Client: The target is transcription elongation factor GreA: MDLSQPVLVTQEGLQRLKHDLEETRRRRGEVAERLREASQPGDIEDNPEYEQAKEELGRVDDRLYELEEMIGRAQIIEENHKPVAGPGSTLEVEDADGEITVYQLVGGVEADPTTGKISLDSPIGRALVGTRKGDQVTVEVPAGTVELEVKAVH

The starting minibinder is: GPLSLDLTDPADRARARFYFELFFGGVDFTDEELDLIAANRRVIRAKTKAEVAQLLLDALRAERRRRRRAR

In silico complex, binder last:
Amino acid sequence: MDLSQPVLVTQEGLQRLKHDLEETRRRRGEVAERLREASQPGDIEDNPEYEQAKEELGRVDDRLYELEEMIGRAQIIEENHKPVAGPGSTLEVEDADGEITVYQLVGGVEADPTTGKISLDSPIGRALVGTRKGDQVTVEVPAGTVELEVKAVH
Amino acid sequence: GPLSLDLTDPADRARARFYFELFFGGVDFTDEELDLIAANRRVIRAKTKAEVAQLLLDALRAERRRRRRAR
């Protein structure tokens, strides 16, 4: 994640990040208490419970930092219903084999190609921005090219 | 349509790499990594090109995690 750039998220994505932050804060409190209970004054040598809690606290703190940075840099993208594809647009595209796929253009933190959410920064996402119904799109990557037809923009 | 890609077959391997690049461009992996993935899971079966890409990403992450622990 390039932390110097805005984090593009839908309103729903931002609420998910905020929920994750709250849950991670709760987890930190639990891990911190375990660490306290395992840390008796003057004797923490060879204590597996202490070492496990210490490692988990580190992972939780790393996650908290990441979540706080993403939320602090969040810029909301809303679904748009314009005829030109852009951030938040949903498209129907047809490949050369006649298969139609539905994609939603999202920021990288929400990307999940298996549910059709593709990153604005991916090669296929970049190629679809600015397209309209009926446009023919060529997506080039080092391993080859694919031809797509935009069947709908929502 | 359903896709079935044998990662030991050069043509299928090239197609799998192509699908990966479409959705996850900028992430690169070596033929050695692909060989290791293929040794664990020779055939990728998926409904879509995007699913092929995701399965490869998952396999790559798992392989990289395994290699870090073995060091």
């Amino acid at each position: 994640m390039d932390l110097s750039q805005p984090v593009l998220v839908t309103q729903e994505g931002l609420q998910r990040l905020k929920h994750d932050l709250e849950e991670t804060r709760r987890r930190r409190g639990e891990v911190a208490e375990r660490l306290r209970e395992a840390s008796q004054p003057g004797d923490i040598e060879d204590n597996p419970e202490y070492e496990q809690a210490k490692e988990e606290l580190g992972r939780v703190d790393d996650r908290l930092y990441e979540l706080e940075e993403m939320i602090g840099r969040a810029q909301i993208i809303e679904e748009n219903h314009k005829p030109v594809a852009g951030p938040g647009s949903t498209l129907e595209v047809e490949d050369a084999d006649g298969e139609i796929t539905v994609y939603q253009l999202v920021g990288g933190v929400e990307a999940d190609p298996t549910t059709g959410k593709i990153s604005l920064d991916s090669p296929i996402g970049r190629a679809l921005v600015g397209t309209r119904k009926g446009d023919q799109v060529t997506v080039e990557v080092p391993a080859g090219t694919v031809e797509l037809e935009v069947k709908a923009v929502h | 349509g359903p896709l079935s890609l044998d990662l030991t077959d050069p043509a299928d391997r090239a197609r799998a790499r192509f699908y990966f690049e479409l959705f996850f461009g900028g992430v690169d992996f070596t033929d050695e990594e692909l060989d290791l993935i293929a040794a664990n899971r020779r055939v990728i079966r998926a409904k879509t090109k995007a699913e092929v890409a995701q399965l490869l990403l998952d396999a790559l992450r798992a392989e990289r995690r395994r290699r870090r622990r073995a060091r």

Consultant: All structures and binding outcomes here are computer predictions rather than measurements.

Client: What does F to R at position 18 of the binder do?

Consultant: It gives a far better predicted binder and becomes the parent sequence. In helix 1, F18 lies against the target's V141, A143, G144 and T145; arginine keeps A143 and G144 and trades the others for V146. The binder also gains contacts from R17 to A143 and L22 to I124, plus a salt bridge from K49 to D97, so the benefit may be spread across the interface.

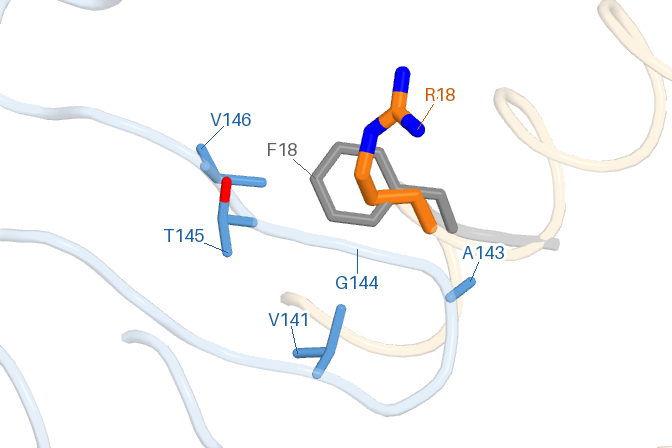
F to R at position 18, with the old side chain gray, the new one orange, and target residues V141, A143, G144, T145 and V146 blue. In every panel, a dashed line is a polar contact in that particular model; the description keeps to bonds found in a majority of the models.

Client: And A to L at position 50, in helix 3?

Consultant: This mutant is a far poorer predicted binder. Alanine rests on the target's P113, and leucine also reaches Y103, G116 and I118. However, the binder's F23 and F24 both lose P113, suggesting that the extra bulk displaces them.

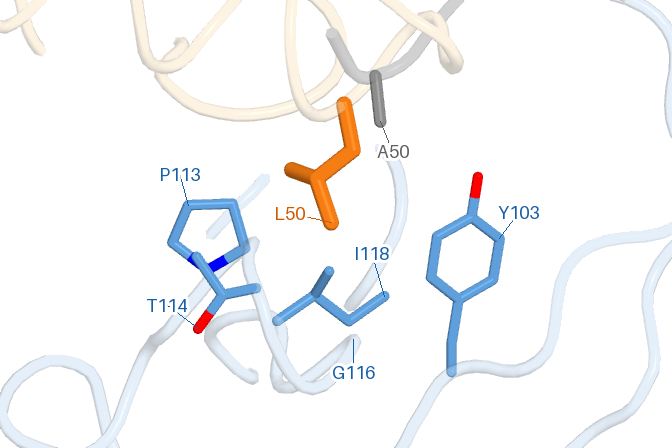
A to L at position 50, with target residues Y103, P113, G116 and I118.

Client: What about F to V at position 23?

Consultant: Predicted binding is far poorer. The helix 1 ring nestles among the target's Y103, P113, I118 and I124, a hydrophobic patch that valine is probably too small to fill. The mutant cannot be placed reliably, so its contacts are unknown.

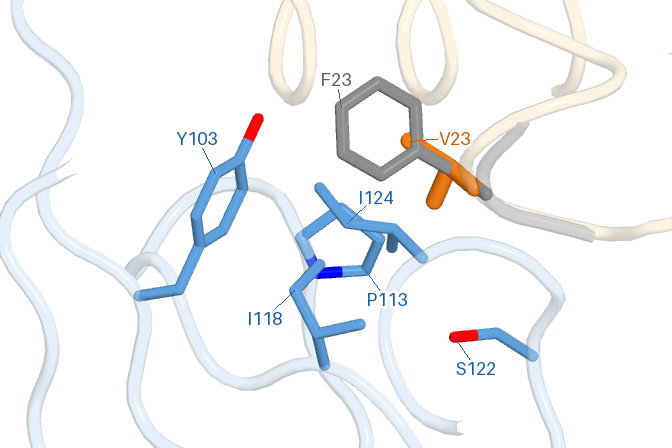
F to V at position 23, with target residues Y103, P113, I118 and I124.

Client: How does E to A at position 21 fare?

Consultant: It makes a poorer predicted binder. Glutamate lies along the target's V141, P142 and A143 and hydrogen bonds to the A143 backbone. Alanine's methyl group cannot make that bond and reaches only V141.

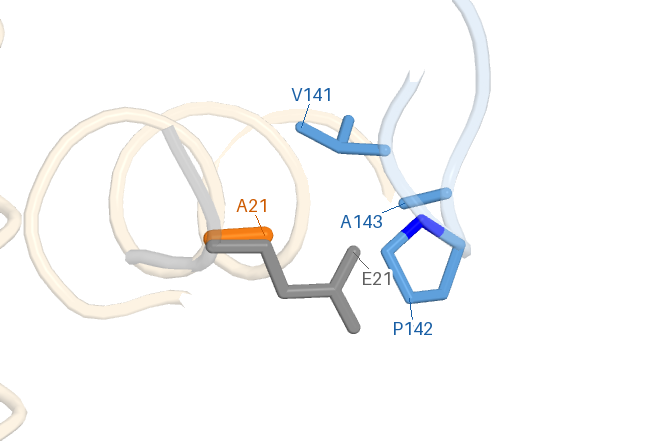
E to A at position 21, with target residues V141, P142 and A143.

Client: And E to L at position 21?

Consultant: This is also a poorer predicted binder than the parent sequence. Leucine covers the target's V141 and P142 but loses A143 and the hydrogen bond. Nonpolar bulk apparently cannot substitute for glutamate's polar tip.

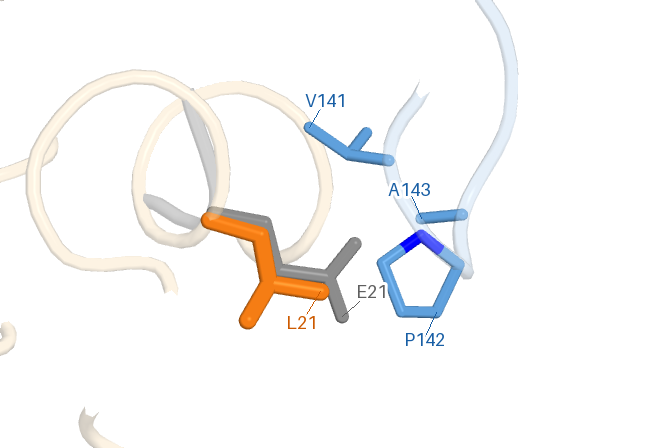
E to L at position 21, with target residues V141, P142 and A143.

Client: What follows from E to L at position 51?

Consultant: A poorer predicted binder results. This helix 3 glutamate sits against the target's T114, which leucine only grazes. A polar side chain may suit that loop threonine better.

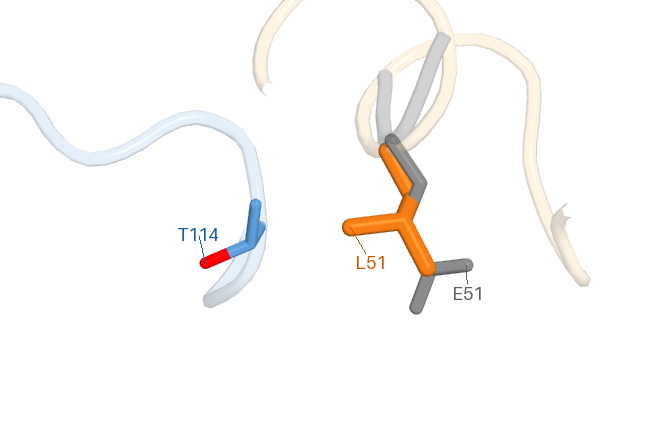
E to L at position 51, with target residue T114.

Client: What about A to T at position 14?

Consultant: The mutant is a better predicted binder and becomes the parent sequence, retaining R18. Either residue at this helix 1 site only brushes the target's A143, while the binder's G1 loses a hydrogen bond to E99 and its R17 eases off A143. These contacts do not explain the gain.

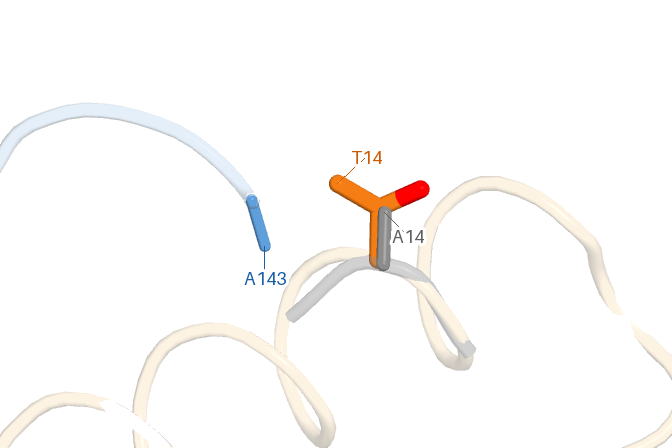
A to T at position 14, with target residue A143.

Client: And A to D at position 50?

Consultant: That yields a far poorer predicted binder. Aspartate still meets the target's P113, but the binder's F23 loses that proline, and its K49 loses salt bridges to D97 and E99. A charged group is probably unwelcome against the nonpolar proline ring.

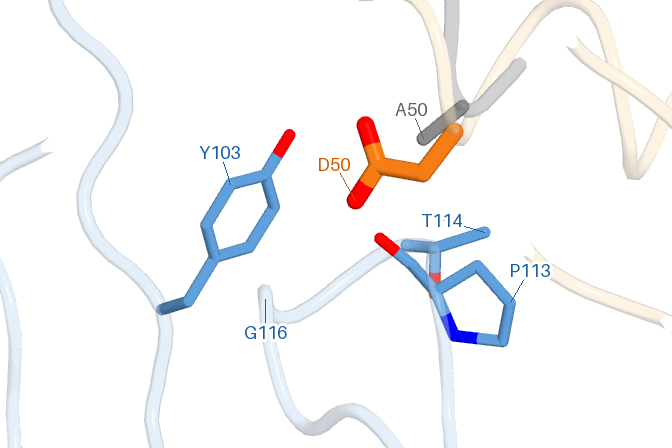
A to D at position 50, with target residues Y103, P113, T114 and G116.

Client: How about K to I at position 49?

Consultant: Predicted binding is about the same, so the parent sequence stays. From helix 3, lysine forms salt bridges with the target's D95, D97 and E99, whereas isoleucine simply leans on D95. New contacts may compensate, including a salt bridge from the binder's R15 to D97.

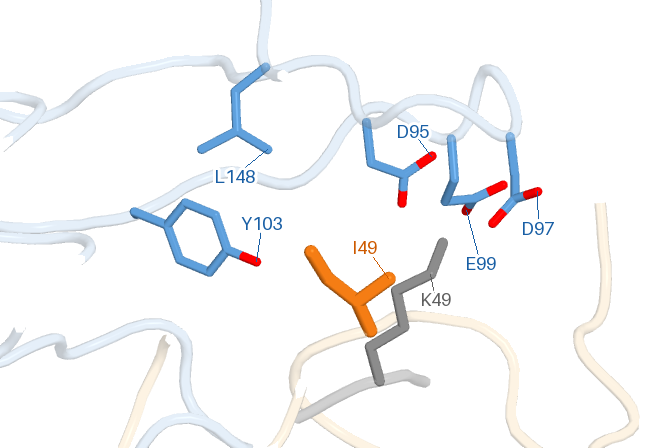
K to I at position 49, with target residues D95, D97 and E99.

Client: What does R to I at position 17 do?

Consultant: It gives a comparable predicted binder and is not kept. Isoleucine settles against the target's A143, which arginine only skims, but the binder's E21 loses its packing there. The two effects may cancel.

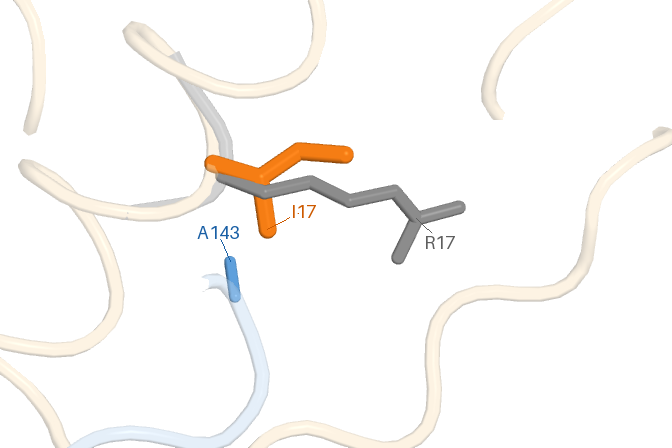
R to I at position 17, with target residue A143.

Client: And E to D at position 32?

Consultant: Predicted binding is essentially unchanged, and E32 stays. Neither residue at this helix 2 site makes lasting contact with the target, and the replacement preserves the charge.

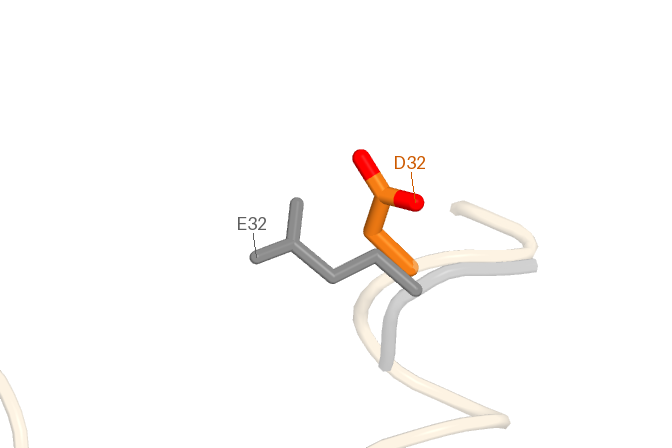
E to D at position 32, with no target residue near enough to draw.

Client: What about A to S at position 50?

Consultant: Serine makes a poorer predicted binder. It keeps alanine's contact with the target's P113 and adds a hydrogen bond to its backbone, yet the binder's F23 again loses P113. Taken with leucine and aspartate, this suggests the site prefers something both small and nonpolar.

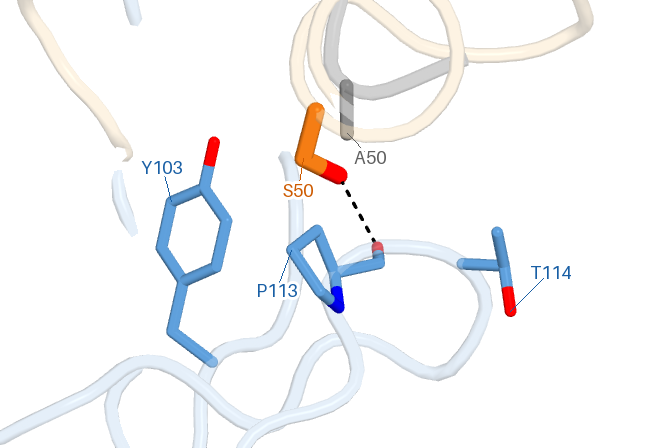
A to S at position 50, with target residues Y103, P113 and T114.

Client: How does F to I at position 24 fare?

Consultant: As a predicted binder it is level with the parent sequence, which stands. Phenylalanine rests on the target's P113, while isoleucine lightly touches P113, S122 and P123. The binder's F23 loses P113 here too, so that loss alone is unlikely to explain the results at position 50.

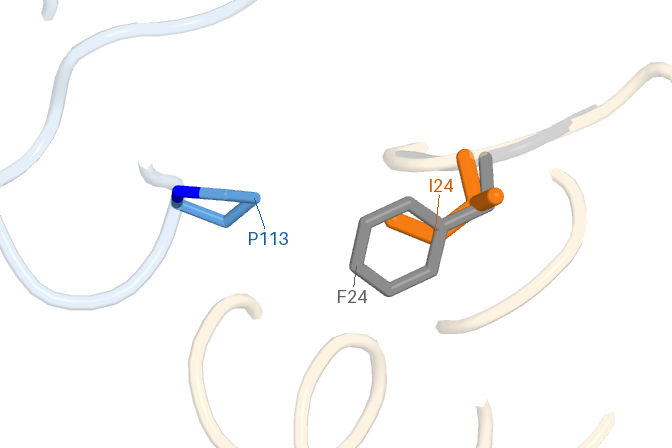
F to I at position 24, with target residue P113.

Client: And L to I at position 22?

Consultant: The replacement gives a poorer predicted binder. Both residues share a main-chain hydrogen bond with the target's I124 and contact V139 and V146, but isoleucine packs against V141 in place of I124. Branching nearer the backbone may fit this hydrophobic surface less well.

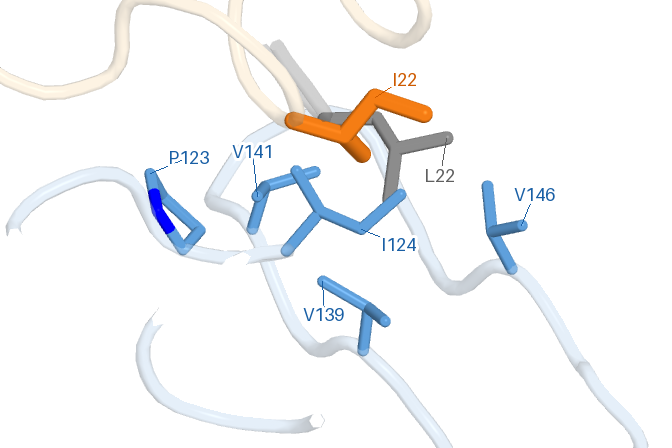
L to I at position 22, with target residues I124, V139, V141 and V146.

Client: What about E to V at position 21?

Consultant: This one is a far poorer predicted binder. Valine keeps the target's V141 and P142 but loses A143 and its hydrogen bond, although the binder's R18 now bonds to that backbone. Valine's low helix propensity might explain why it costs more than alanine or leucine.

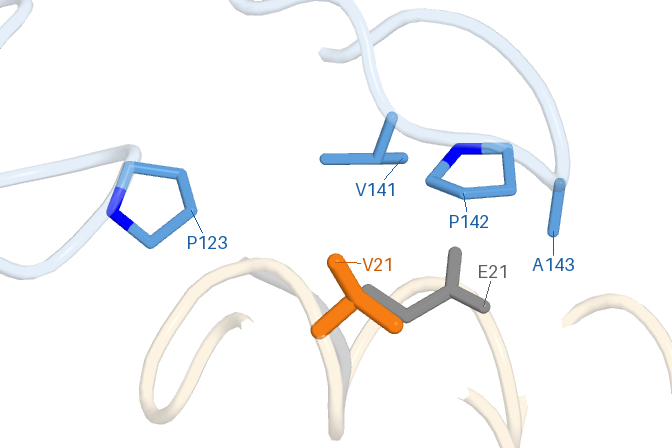
E to V at position 21, with target residues V141, P142 and A143.

Client: And K to D at position 49?

Consultant: Predicted binding becomes far poorer. Lysine's salt bridges to the target's D95, D97 and E99 give way to a negative charge beside D95. Since isoleucine is tolerated, repulsion is a likelier cause than the missing bridges.

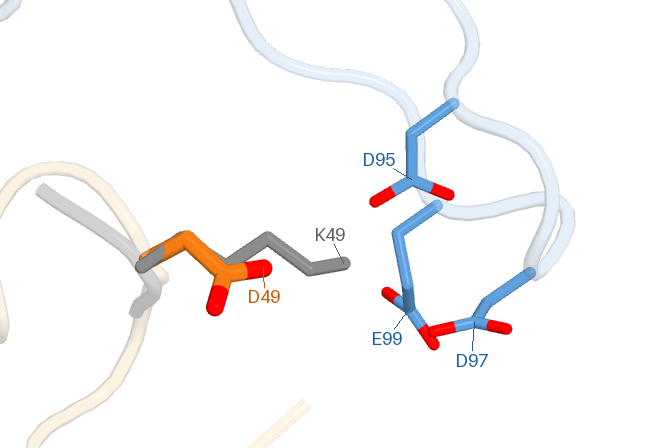
K to D at position 49, with target residues D95, D97 and E99.

Client: What does L to F at position 22 do?

Consultant: It produces a poorer predicted binder. Phenylalanine keeps leucine's contacts and adds the target's L148, but the binder's F23 loses I124 and, as with isoleucine here, its K49 loses E99. Leucine's shape seems to matter more than added hydrophobic area.

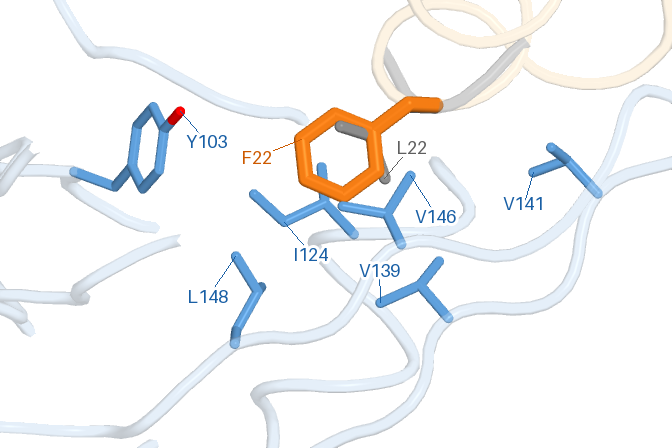
L to F at position 22, with target residues I124, V139, V146 and L148.

Client: Which design is best overall?

Consultant: The one carrying F to R at position 18 and A to T at position 14. It is a far better predicted binder than the start, with a confidently modelled interface: GPLSLDLTDPADRTRARRYFELFFGGVDFTDEELDLIAANRRVIRAKTKAEVAQLLLDALRAERRRRRRAR

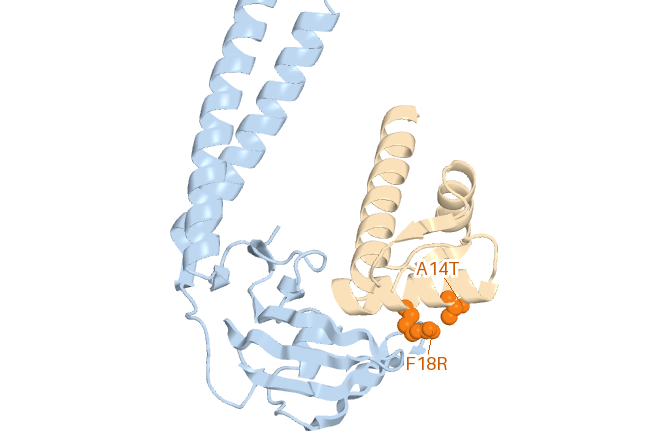
The final complex, with the target pale blue, the binder pale orange, and the binder's T14 and R18 as orange spheres.

Client: So what does this target want from a binder?

Consultant: The predictions favor a hydrophobic center on helix 1: leucine at 22 against the target's I124, V139 and V146, and phenylalanine at 23 against Y103, P113, I118 and I124. Around the target's A143 loop, they favor glutamate at 21 for its hydrogen bond, arginine over phenylalanine at 18 and, for unclear reasons, threonine at 14.

On helix 3, they favor a small nonpolar alanine at 50 against the target's P113 and glutamate at 51 beside T114. Lysine at 49 complements the target's acidic patch, though isoleucine does about as well. Binder positions 17, 24 and 32 each tolerate the one replacement tried. The predictions argue against negative charge at 49, bulk or polarity at 50, nonpolar residues at 21 or 51, reshaping 22 and shrinking 23.